Interviewer: The target is a Komagataeibacter type II toxin-antitoxin system death-on-curing family toxin: MNEPEFLEVDAVLFLHDCALREYGGAQGIKSADLLHSALDRPLNRYHYADPVPVDLFDIAAAYAFGIAGNHPFNDANKRTGWACCVLFLKANGQNVAITAPDVVERMVALVERKIDETEFAIWLRKHQLP

The starting antibody Fv, numbered sequentially along each chain, with H: and L: distinguishing its residues from the target's, is: VH: EVQLVQSGAEVKKPGSSVKVSCKASGGTLKFAYISWVRQAPGQGLEWMGGIFILFEFANYAQKFQGRVTITADESTSTAYMELSSLRSEDTAVYYCARSSFGSAFKFDSWGQGTLVTVSS VL: NFMLTQPHSVSESPGKTVTISCTRSSGAYFSYSPYWYQQRPGSAPTTVIYRPPKSNSGVPDRFSGSIDSSSNSASLTISGLKTEDEADYYCQSFEVPNYGMVFGGGTKLTVL

Co-folded model of the target and the binder:
């Protein structure tokens, strides 16, 4: 695949701020190291895809898992992880259609390790729009 | 290739409101962050606020909180900025700017600007 | 709340090199890359560099950005100056918490 457009740290921090303004919670970065690790995850999925190929949905799932799972912010980690996942897909020409209740259910399952990144990517791929 | 086209110049009296529009031509605003930035005569750029259309979330610079409202109509690919309780200090050129994909704050397209003159 | 401080003006001769600084007044680090904009008289701004060391598409290679974290300062460097480079230049950054996007005061570049 061609190199996708990755999210810059400024977009991630902005989406986190938007989530707090809309839904409340404590502002702030809990761990800068965990944030950097979370943002490295989608890059590593792309760069170390050999020998197993990856697609945009695999990389998007890495945003969701990395941010929501690493918990780099004081609050809104799940919503920020989801927002980054969706924005990455949109920035690279992909769309998904998923209801808000289904999103909440899947993000909770992902964070609680009831599903893994691969299963999350399969679920994203199933809901892609033409 | 995406062009941002803003509404025309306006002359307003103190205490009134102004609403400036910003329409995408040759594309859409659906997946973009749209900022509003103003520039008073002979002065620098000042960010007022913006809207992330996909999530319908607006945020505002603290200086303008309570006076500015930023909205969008995805179906017409148009963003709006309304500034109320106008003062002579609000005389400025008002720009809309569209963010690059993958970023929130790097603007890759700017509207032509809308001059708003507030005079008694 | 923080400020970005730029020199009010700089000037240099065609063919020479100029550097425009942008110093952040407060915050943890200049970890949020500054973006740079060029504004010619009577025109809307355009993006020059959206993050060091990357240059924006369509921007000549002679434009480059750098950051000095020890001084909390960024620089836009323009080599091989041309008369068409005469413009106002703005840096831009943001912070969390109490998020706000901030522009520097602008630097007028004169090419003599």
């Amino acid at each position: 695949m061609n190199e996708p457009e990755f999210l810059e740290v400024d977009a991630v921090l902005f989406l986190h701020d938007c989530a707090l303004r809309e839904y409340g919670g404590a502002q702030g970065i809990k761990s800068a190291d965990l944030l950097h690790s979370a943002l490295d995850r989608p890059l590593n999925r792309y760069h170390y895809a050999d020998p197993v190929p990856v697609d945009l949905f695999d990389i998007a799932a890495a945003y969701a898992f990395g941010i929501a799972g690493n918990h780099p912010f004081n609050d809104a980690n799940k919503r920020t992880g989801w927002a980054c996942c969706v924005l990455f897909l949109k920035a690279n020409g992909q769309n998904v259609a998923i209801t808000a209740p289904d999103v909440v259910e899947r993000m909770v399952a992902l964070v609680e390790r009831k599903i893994d990144e691969t299963e999350f990517a399969i679920w994203l791929r199933k809901h892609q729009l033409p | 290739e995406v062009q941002l086209v803003q509404s025309g110049a306006e002359v307003k009296k103190p205490g009134s409101s102004v609403k400036v529009s910003c329409k995408a031509s040759g594309g859409t605003l659906k997946f973009a962050y749209i900022s509003w930035v103003r520039q008073a005569p002979g002065q620098g750029l000042e960010w007022m606020g913006g809207i992330f259309i996909l999530f319908e979330f607006a945020n505002y610079a603290q200086k303008f909180q309570g006076r500015v409202t930023i909205t969008a109509d995805e179906s017409t690919s148009t963003a709006y900025m309304e500034l109320s309780s106008l003062r002579s200090e609000d005389t400025a050129v008002y720009y809309c700017a569209r963010s690059s994909f993958g970023s929130a704050f790097k603007f890759d397209s700017w509207g032509q600007g809308t001059l708003v003159t507030v005079s008694s | 709340n923080f400020m970005l401080t730029q020199p009010h003006s700089v000037s240099e001769s065609p063919g020479k090199t100029v550097t425009i600084s942008c110093t952040r007044s407060s915050g943890a680090y200049f970890s949020y890359s500054p973006y740079w904009y060029q504004q010619r008289p009577g025109s809307a701004p355009t993006t020059v560099i959206y993050r060091p060391p990357k240059s924006n598409s369509g921007v000549p290679d002679r434009f480059s950005g750098s950051i000095d974290s020890s001084s909390n300062s960024a620089s836009l460097t323009i080599s091989g100056l041309k008369t068409e480079d005469e413009a106002d230049y703005y840096c831009q950054s943001f912070e969390v918490p109490n998020y706000g996007m901030v522009f520097g005061g602008g630097t007028k570049l004169t090419v003599l």

Designer: None of these binders has been made or tested, so every structure and outcome is a prediction.

Interviewer: H:F101 rests on A91, and L:Y99 on F14 and D17. Are H:F101V and L:Y99F likely to make the binder stickier?

Designer: Yes, it is predicted to be stickier, and becomes the baseline. Valine touches E5 and A91, while L:F99 keeps F14. Either the smaller side chain or the missing hydroxyl may suit these partly nonpolar surfaces.

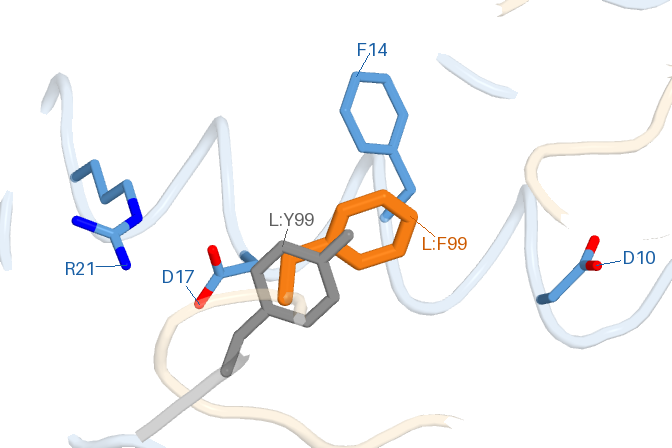
L:Y99F near D10, F14, D17 and R21, with the old side chain gray, the new orange and target residues blue. The close-ups each come from a single predicted structure, whose polar contacts are dashed; the text goes by what most predictions agree on, which may be fewer bonds.

Interviewer: L:Y35 hydrogen-bonds to D10, and L:F99 touches F14. Could L:Y35H with L:F99L give a tighter hold?

Designer: No, the predicted hold stays similar, so the baseline stands. Histidine loses D10 and leucine keeps F14. The pose shifts, adding a bond from the H:A58 backbone to R21 that may compensate.

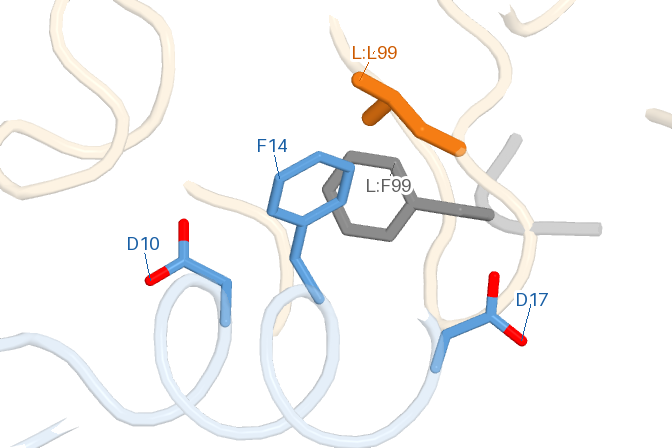
L:F99L beside D10, F14 and D17.

Interviewer: H:G102 shares a backbone hydrogen bond with E8, and L:F30 touches A32. Would you expect H:G102R with L:F30I to destabilise the complex?

Designer: Yes, I expect severe destabilisation. Arginine bonds to the backbone of A91 instead, and isoleucine finds no lasting contact. Losing the E8 pairing may unseat the heavy-chain loop.

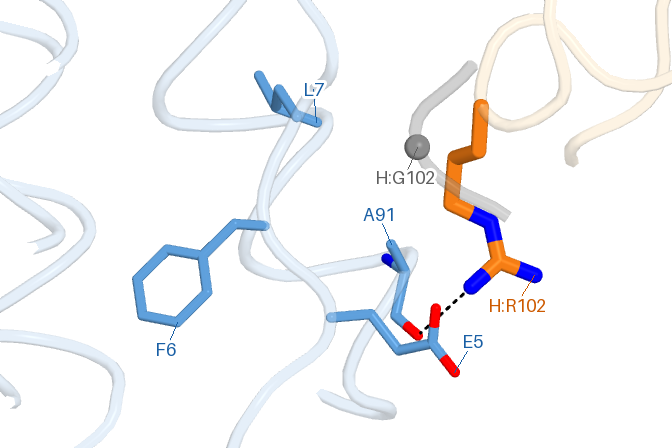
H:G102R beside E5, F6, L7 and A91.

Interviewer: That glycine pairs with E8, and L:F99 meets F14. Tell me plainly whether H:G102L with L:F99V helps or harms binding.

Designer: It harms predicted binding. Leucine keeps the bond and reaches E5, F6, L7, L87 and A91, while L:V99 touches F14 and D17. But H:V101 loses its contacts, so the added bulk may displace a neighbour.

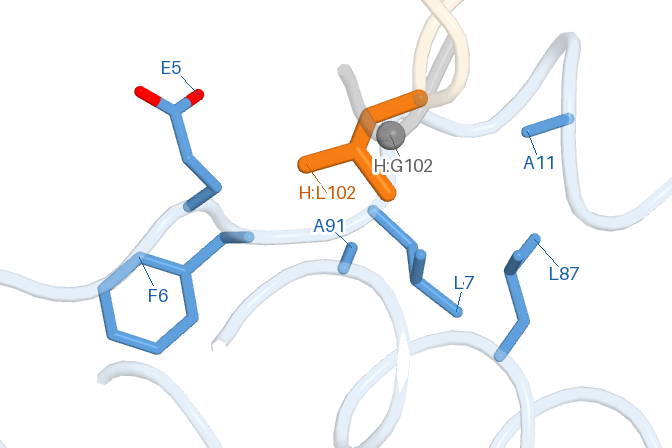
H:G102L among E5, F6, L7, A11, L87 and A91.

Interviewer: H:A104 bonds to D10 through its backbone, and L:F94 lies against D10 and L13. Are H:A104R and L:F94N likely to make the binder stickier?

Designer: No, it is predicted to be far less sticky. Arginine trades D10 for F14, and asparagine only grazes D10. Both edits probably erode the fit around that aspartate.

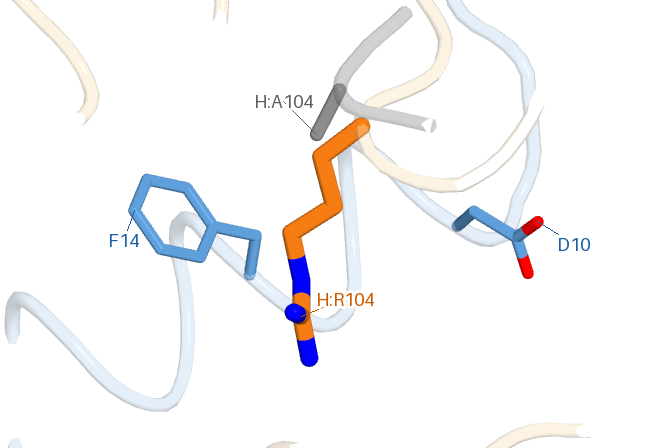
H:A104R beside D10 and F14.

Interviewer: L:Y35 bonds to D10, and L:F94 covers D10 and L13. Could L:Y35V with L:F94V tighten the hold?

Designer: No, the modelled hold is looser. Neither valine keeps a steady contact, presumably because neither reaches as far as a ring.

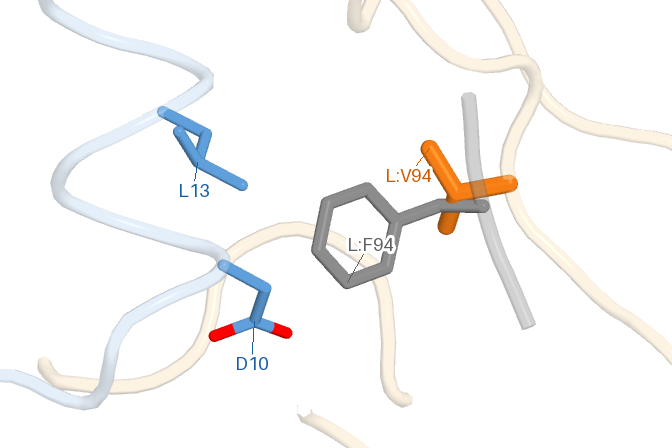
L:F94V beside D10 and L13.

Interviewer: H:V101 touches E5 and A91, while L:N98 brushes D17 and R21. Would you expect H:V101L with L:N98E to destabilise the complex?

Designer: Yes, the predicted loss is large. Leucine meets L87 and A91, and H:S103 and H:A104 lose their bonds to D10. Leucine may push the loop out of place, while glutamate brings an unwelcome negative charge near D17.

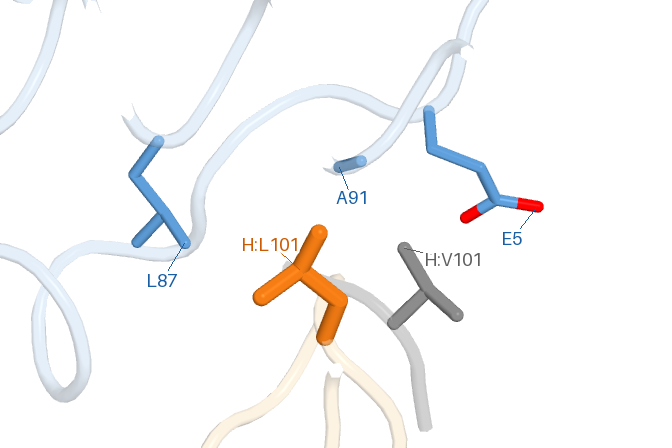
H:V101L beside E5, L87 and A91.

Interviewer: H:S103 touches E8, and both it and H:A104 bond to D10. Does H:S103N with H:A104I help or harm?

Designer: It harms computed binding. Isoleucine reaches A11 and F14 and asparagine keeps E8, but both bonds to D10 disappear. That may outweigh the new packing, though either edit could be responsible.

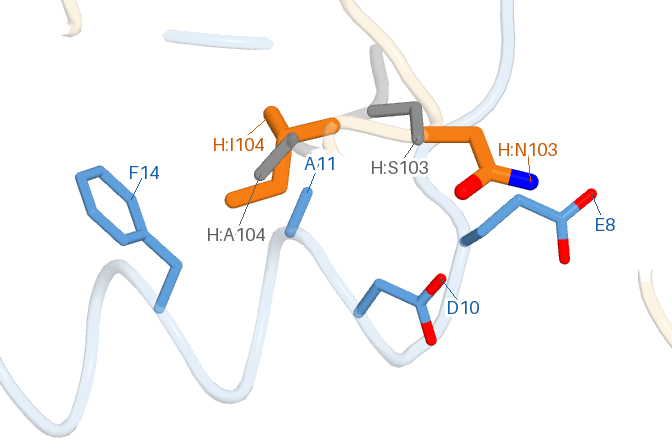
H:A104I and H:S103N beside E8, D10, A11 and F14.

Interviewer: H:L54 leans on K90, and H:F105 lies against D10, bonding through its backbone. Are H:L54Q and H:F105H likely to add stickiness?

Designer: No, this variant is predicted to be less sticky. Histidine adds a bond to D10, but L:Y35 loses its own, and glutamine scarcely meets K90. Exchanging bonds may not repay the lost packing.

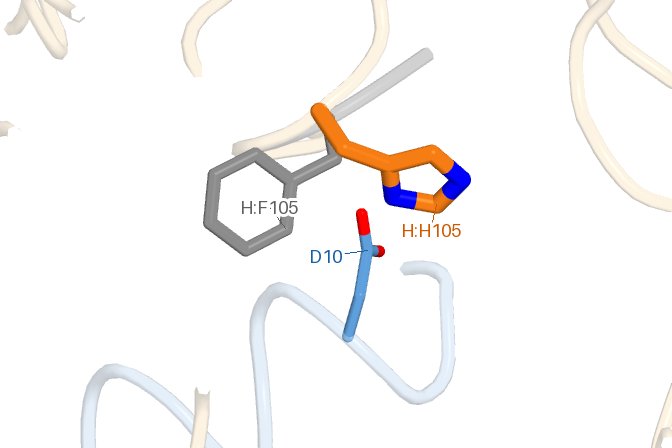
H:F105H beside D10.

Interviewer: H:K106 forms a salt bridge with E8, and L:P97 rests on Q27. Could H:K106D with L:P97Q give a tighter hold?

Designer: No, the predicted hold is much looser. Aspartate grazes D10, and glutamine skims Q27, G28 and I29. E8 loses its bridges to both H:K106 and L:R51, so reversing the charge beside this acidic patch is the likely cause.

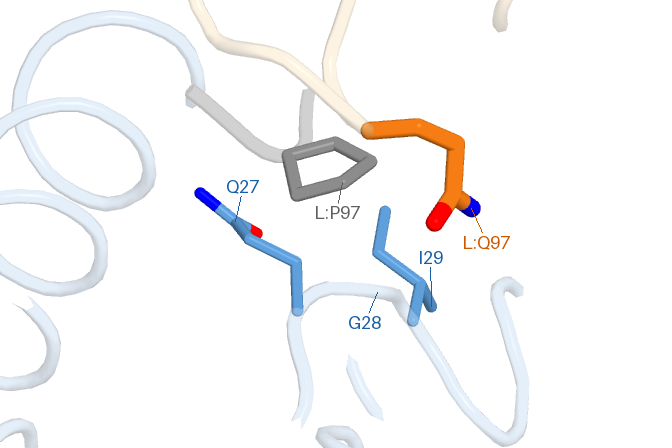
L:P97Q near Q27, G28 and I29, with the old binder overlaid on the new pose.

Interviewer: H:A104 contacts D10, while L:S33 has no regular partner. Would you expect H:A104Y with L:S33M to destabilise the complex?

Designer: Yes, I expect a less stable complex. Tyrosine keeps D10 and adds F14, methionine stays unengaged, and H:L54 leaves K90. These contacts do not clearly explain the decline.

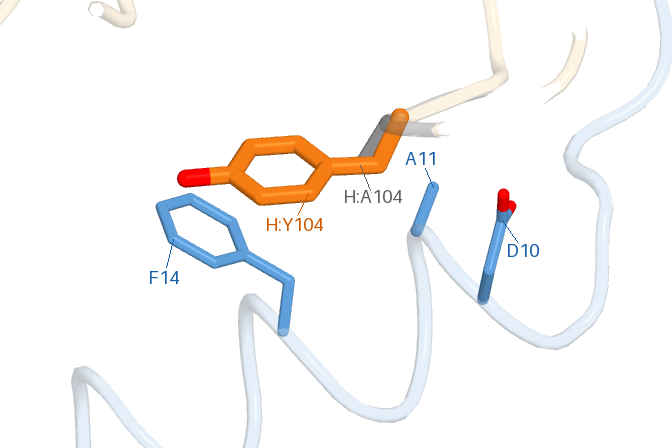
H:A104Y beside D10, A11 and F14.

Interviewer: H:V101 sits against E5 and A91, with L:N98 just reaching D17 and R21. Tell me plainly whether H:V101I with L:N98P helps or harms.

Designer: It harms predicted binding. Isoleucine meets L87, proline brushes D17, and the pose shifts. H:G102 loses its bond to E8 and H:S103 its bond to D10, suggesting that extra bulk at H:101, or the rigid proline, disturbs the fit.

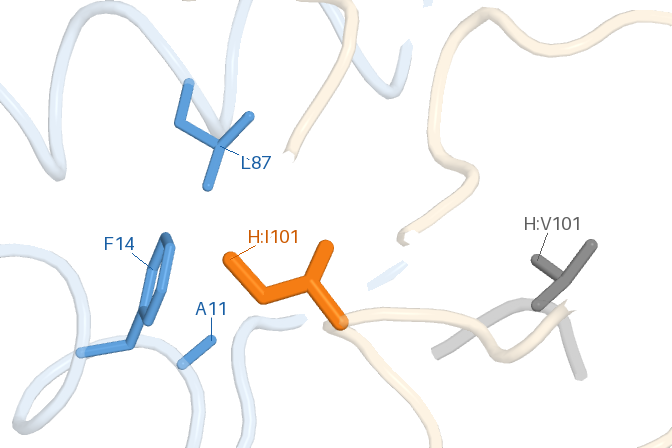
H:V101I near A11, F14 and L87, with the old binder overlaid on the new pose.

Interviewer: H:A104 bonds to D10, and L:P97 touches Q27. Are H:A104I and L:P97S likely to make the binder stickier?

Designer: Yes, it is predicted to be stickier, and both edits join the baseline. Isoleucine adds A11 and F14, this time keeping the backbone bond to D10, although L:Y35 loses its bond. Serine only skims Q27, while L:V96 gains I29. Extra nonpolar packing plausibly explains the gain.

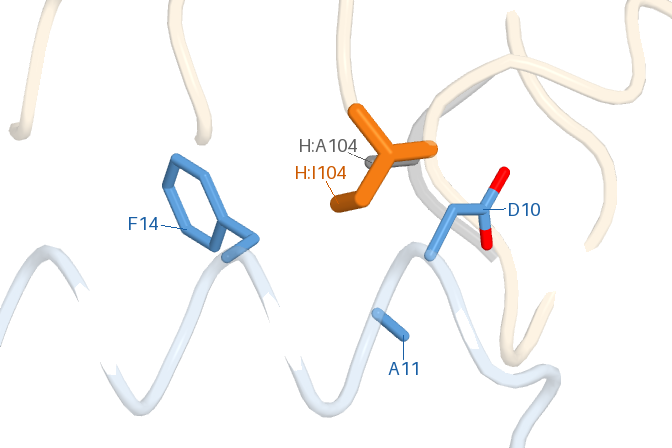
H:A104I beside D10, A11 and F14.

Interviewer: H:S103 touches E8, and L:F30 now meets L13. Could H:S103N with L:F30I tighten the hold?

Designer: No, the computed hold is looser. Asparagine keeps E8 and the L:I30 backbone bonds to H36, but the salt bridge from H:K106 to E8 goes. Asparagine may unsettle this loop, as its earlier appearance also suggests.

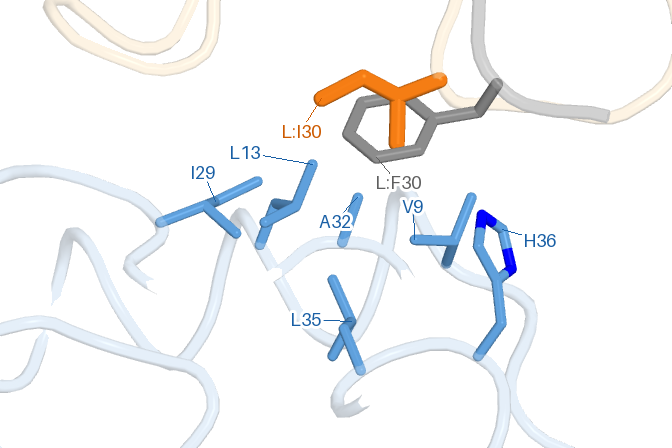
L:F30I among V9, L13, I29, A32, L35 and H36.

Interviewer: L:F30 rests on L13, and L:S33 still lacks a partner. Would you expect L:F30I with L:S33I to destabilise the complex?

Designer: No, it is predicted to be stabilised, making this the baseline. L:I30 touches both L13 and I29, L:I33 grazes E8, and H:F55 gains F14. A branched side chain may fit that hydrophobic patch better, but neither edit is isolated.

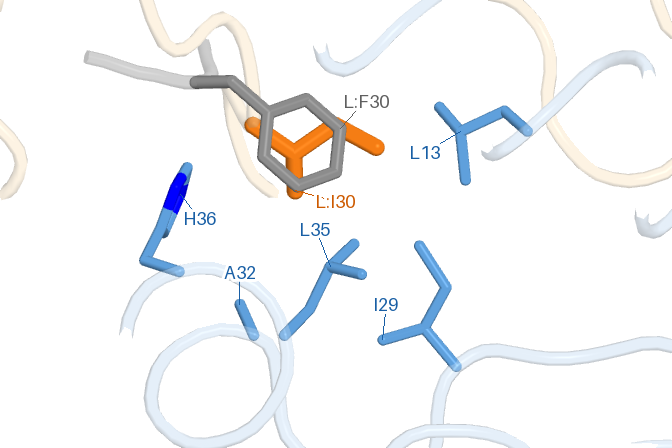
L:F30I among L13, I29, A32, L35 and H36.

Interviewer: H:G102 pairs with the backbone of E8, a residue H:S103 also touches. Does H:G102T with H:S103N help or harm?

Designer: It harms modelled binding. Both keep E8, and threonine adds L7 and a bond to E5. However, H:V101 loses E5, and H:F55 loses F14 and L15. Larger residues here seem to cost packing elsewhere.

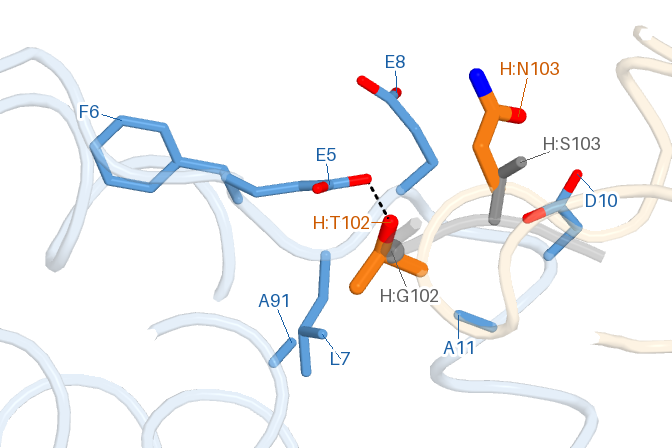
H:G102T and H:S103N among E5, F6, L7, E8, D10, A11 and A91.

Interviewer: Which design comes out best overall?

Designer: The one carrying H:F101V, H:A104I, L:F30I, L:S33I, L:P97S and L:Y99F, predicted to bind far better than the start: VH: EVQLVQSGAEVKKPGSSVKVSCKASGGTLKFAYISWVRQAPGQGLEWMGGIFILFEFANYAQKFQGRVTITADESTSTAYMELSSLRSEDTAVYYCARSSVGSIFKFDSWGQGTLVTVSS VL: NFMLTQPHSVSESPGKTVTISCTRSSGAYISYIPYWYQQRPGSAPTTVIYRPPKSNSGVPDRFSGSIDSSSNSASLTISGLKTEDEADYYCQSFEVSNFGMVFGGGTKLTVL

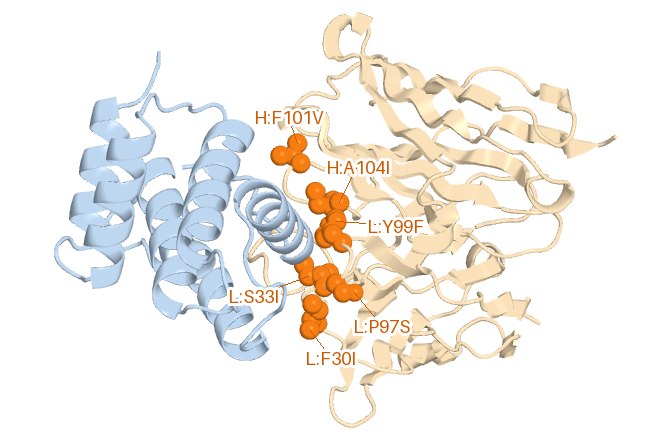
The final complex, with the target pale blue, the binder pale orange and side chains that differ from the start as orange spheres.

Interviewer: What does this target want from a binder?

Designer: The predictions favor a heavy-chain loop fitted closely to acidic E8 and D10, with backbone bonds from H:G102, H:I104 and H:F105 and a positive charge at H:106. They prefer compact residues along it: valine at H:101, glycine at H:102 and serine at H:103.

Around that loop, they favor nonpolar packing. H:I104 and the rings of H:Y33, H:F52, H:F55, H:F57 and L:F99 gather around F14, L:F94 covers D10 and L13, and L:I30 spans L13 and I29.

Because the edits come in pairs, each preference is an inference. Still, the predictions argue against enlarging H:102 or H:103, placing arginine or tyrosine at H:104, shrinking L:F94, or adding negative charge near the target's acidic residues. New contacts seldom appear to pay when they disturb the fit at E8 and D10.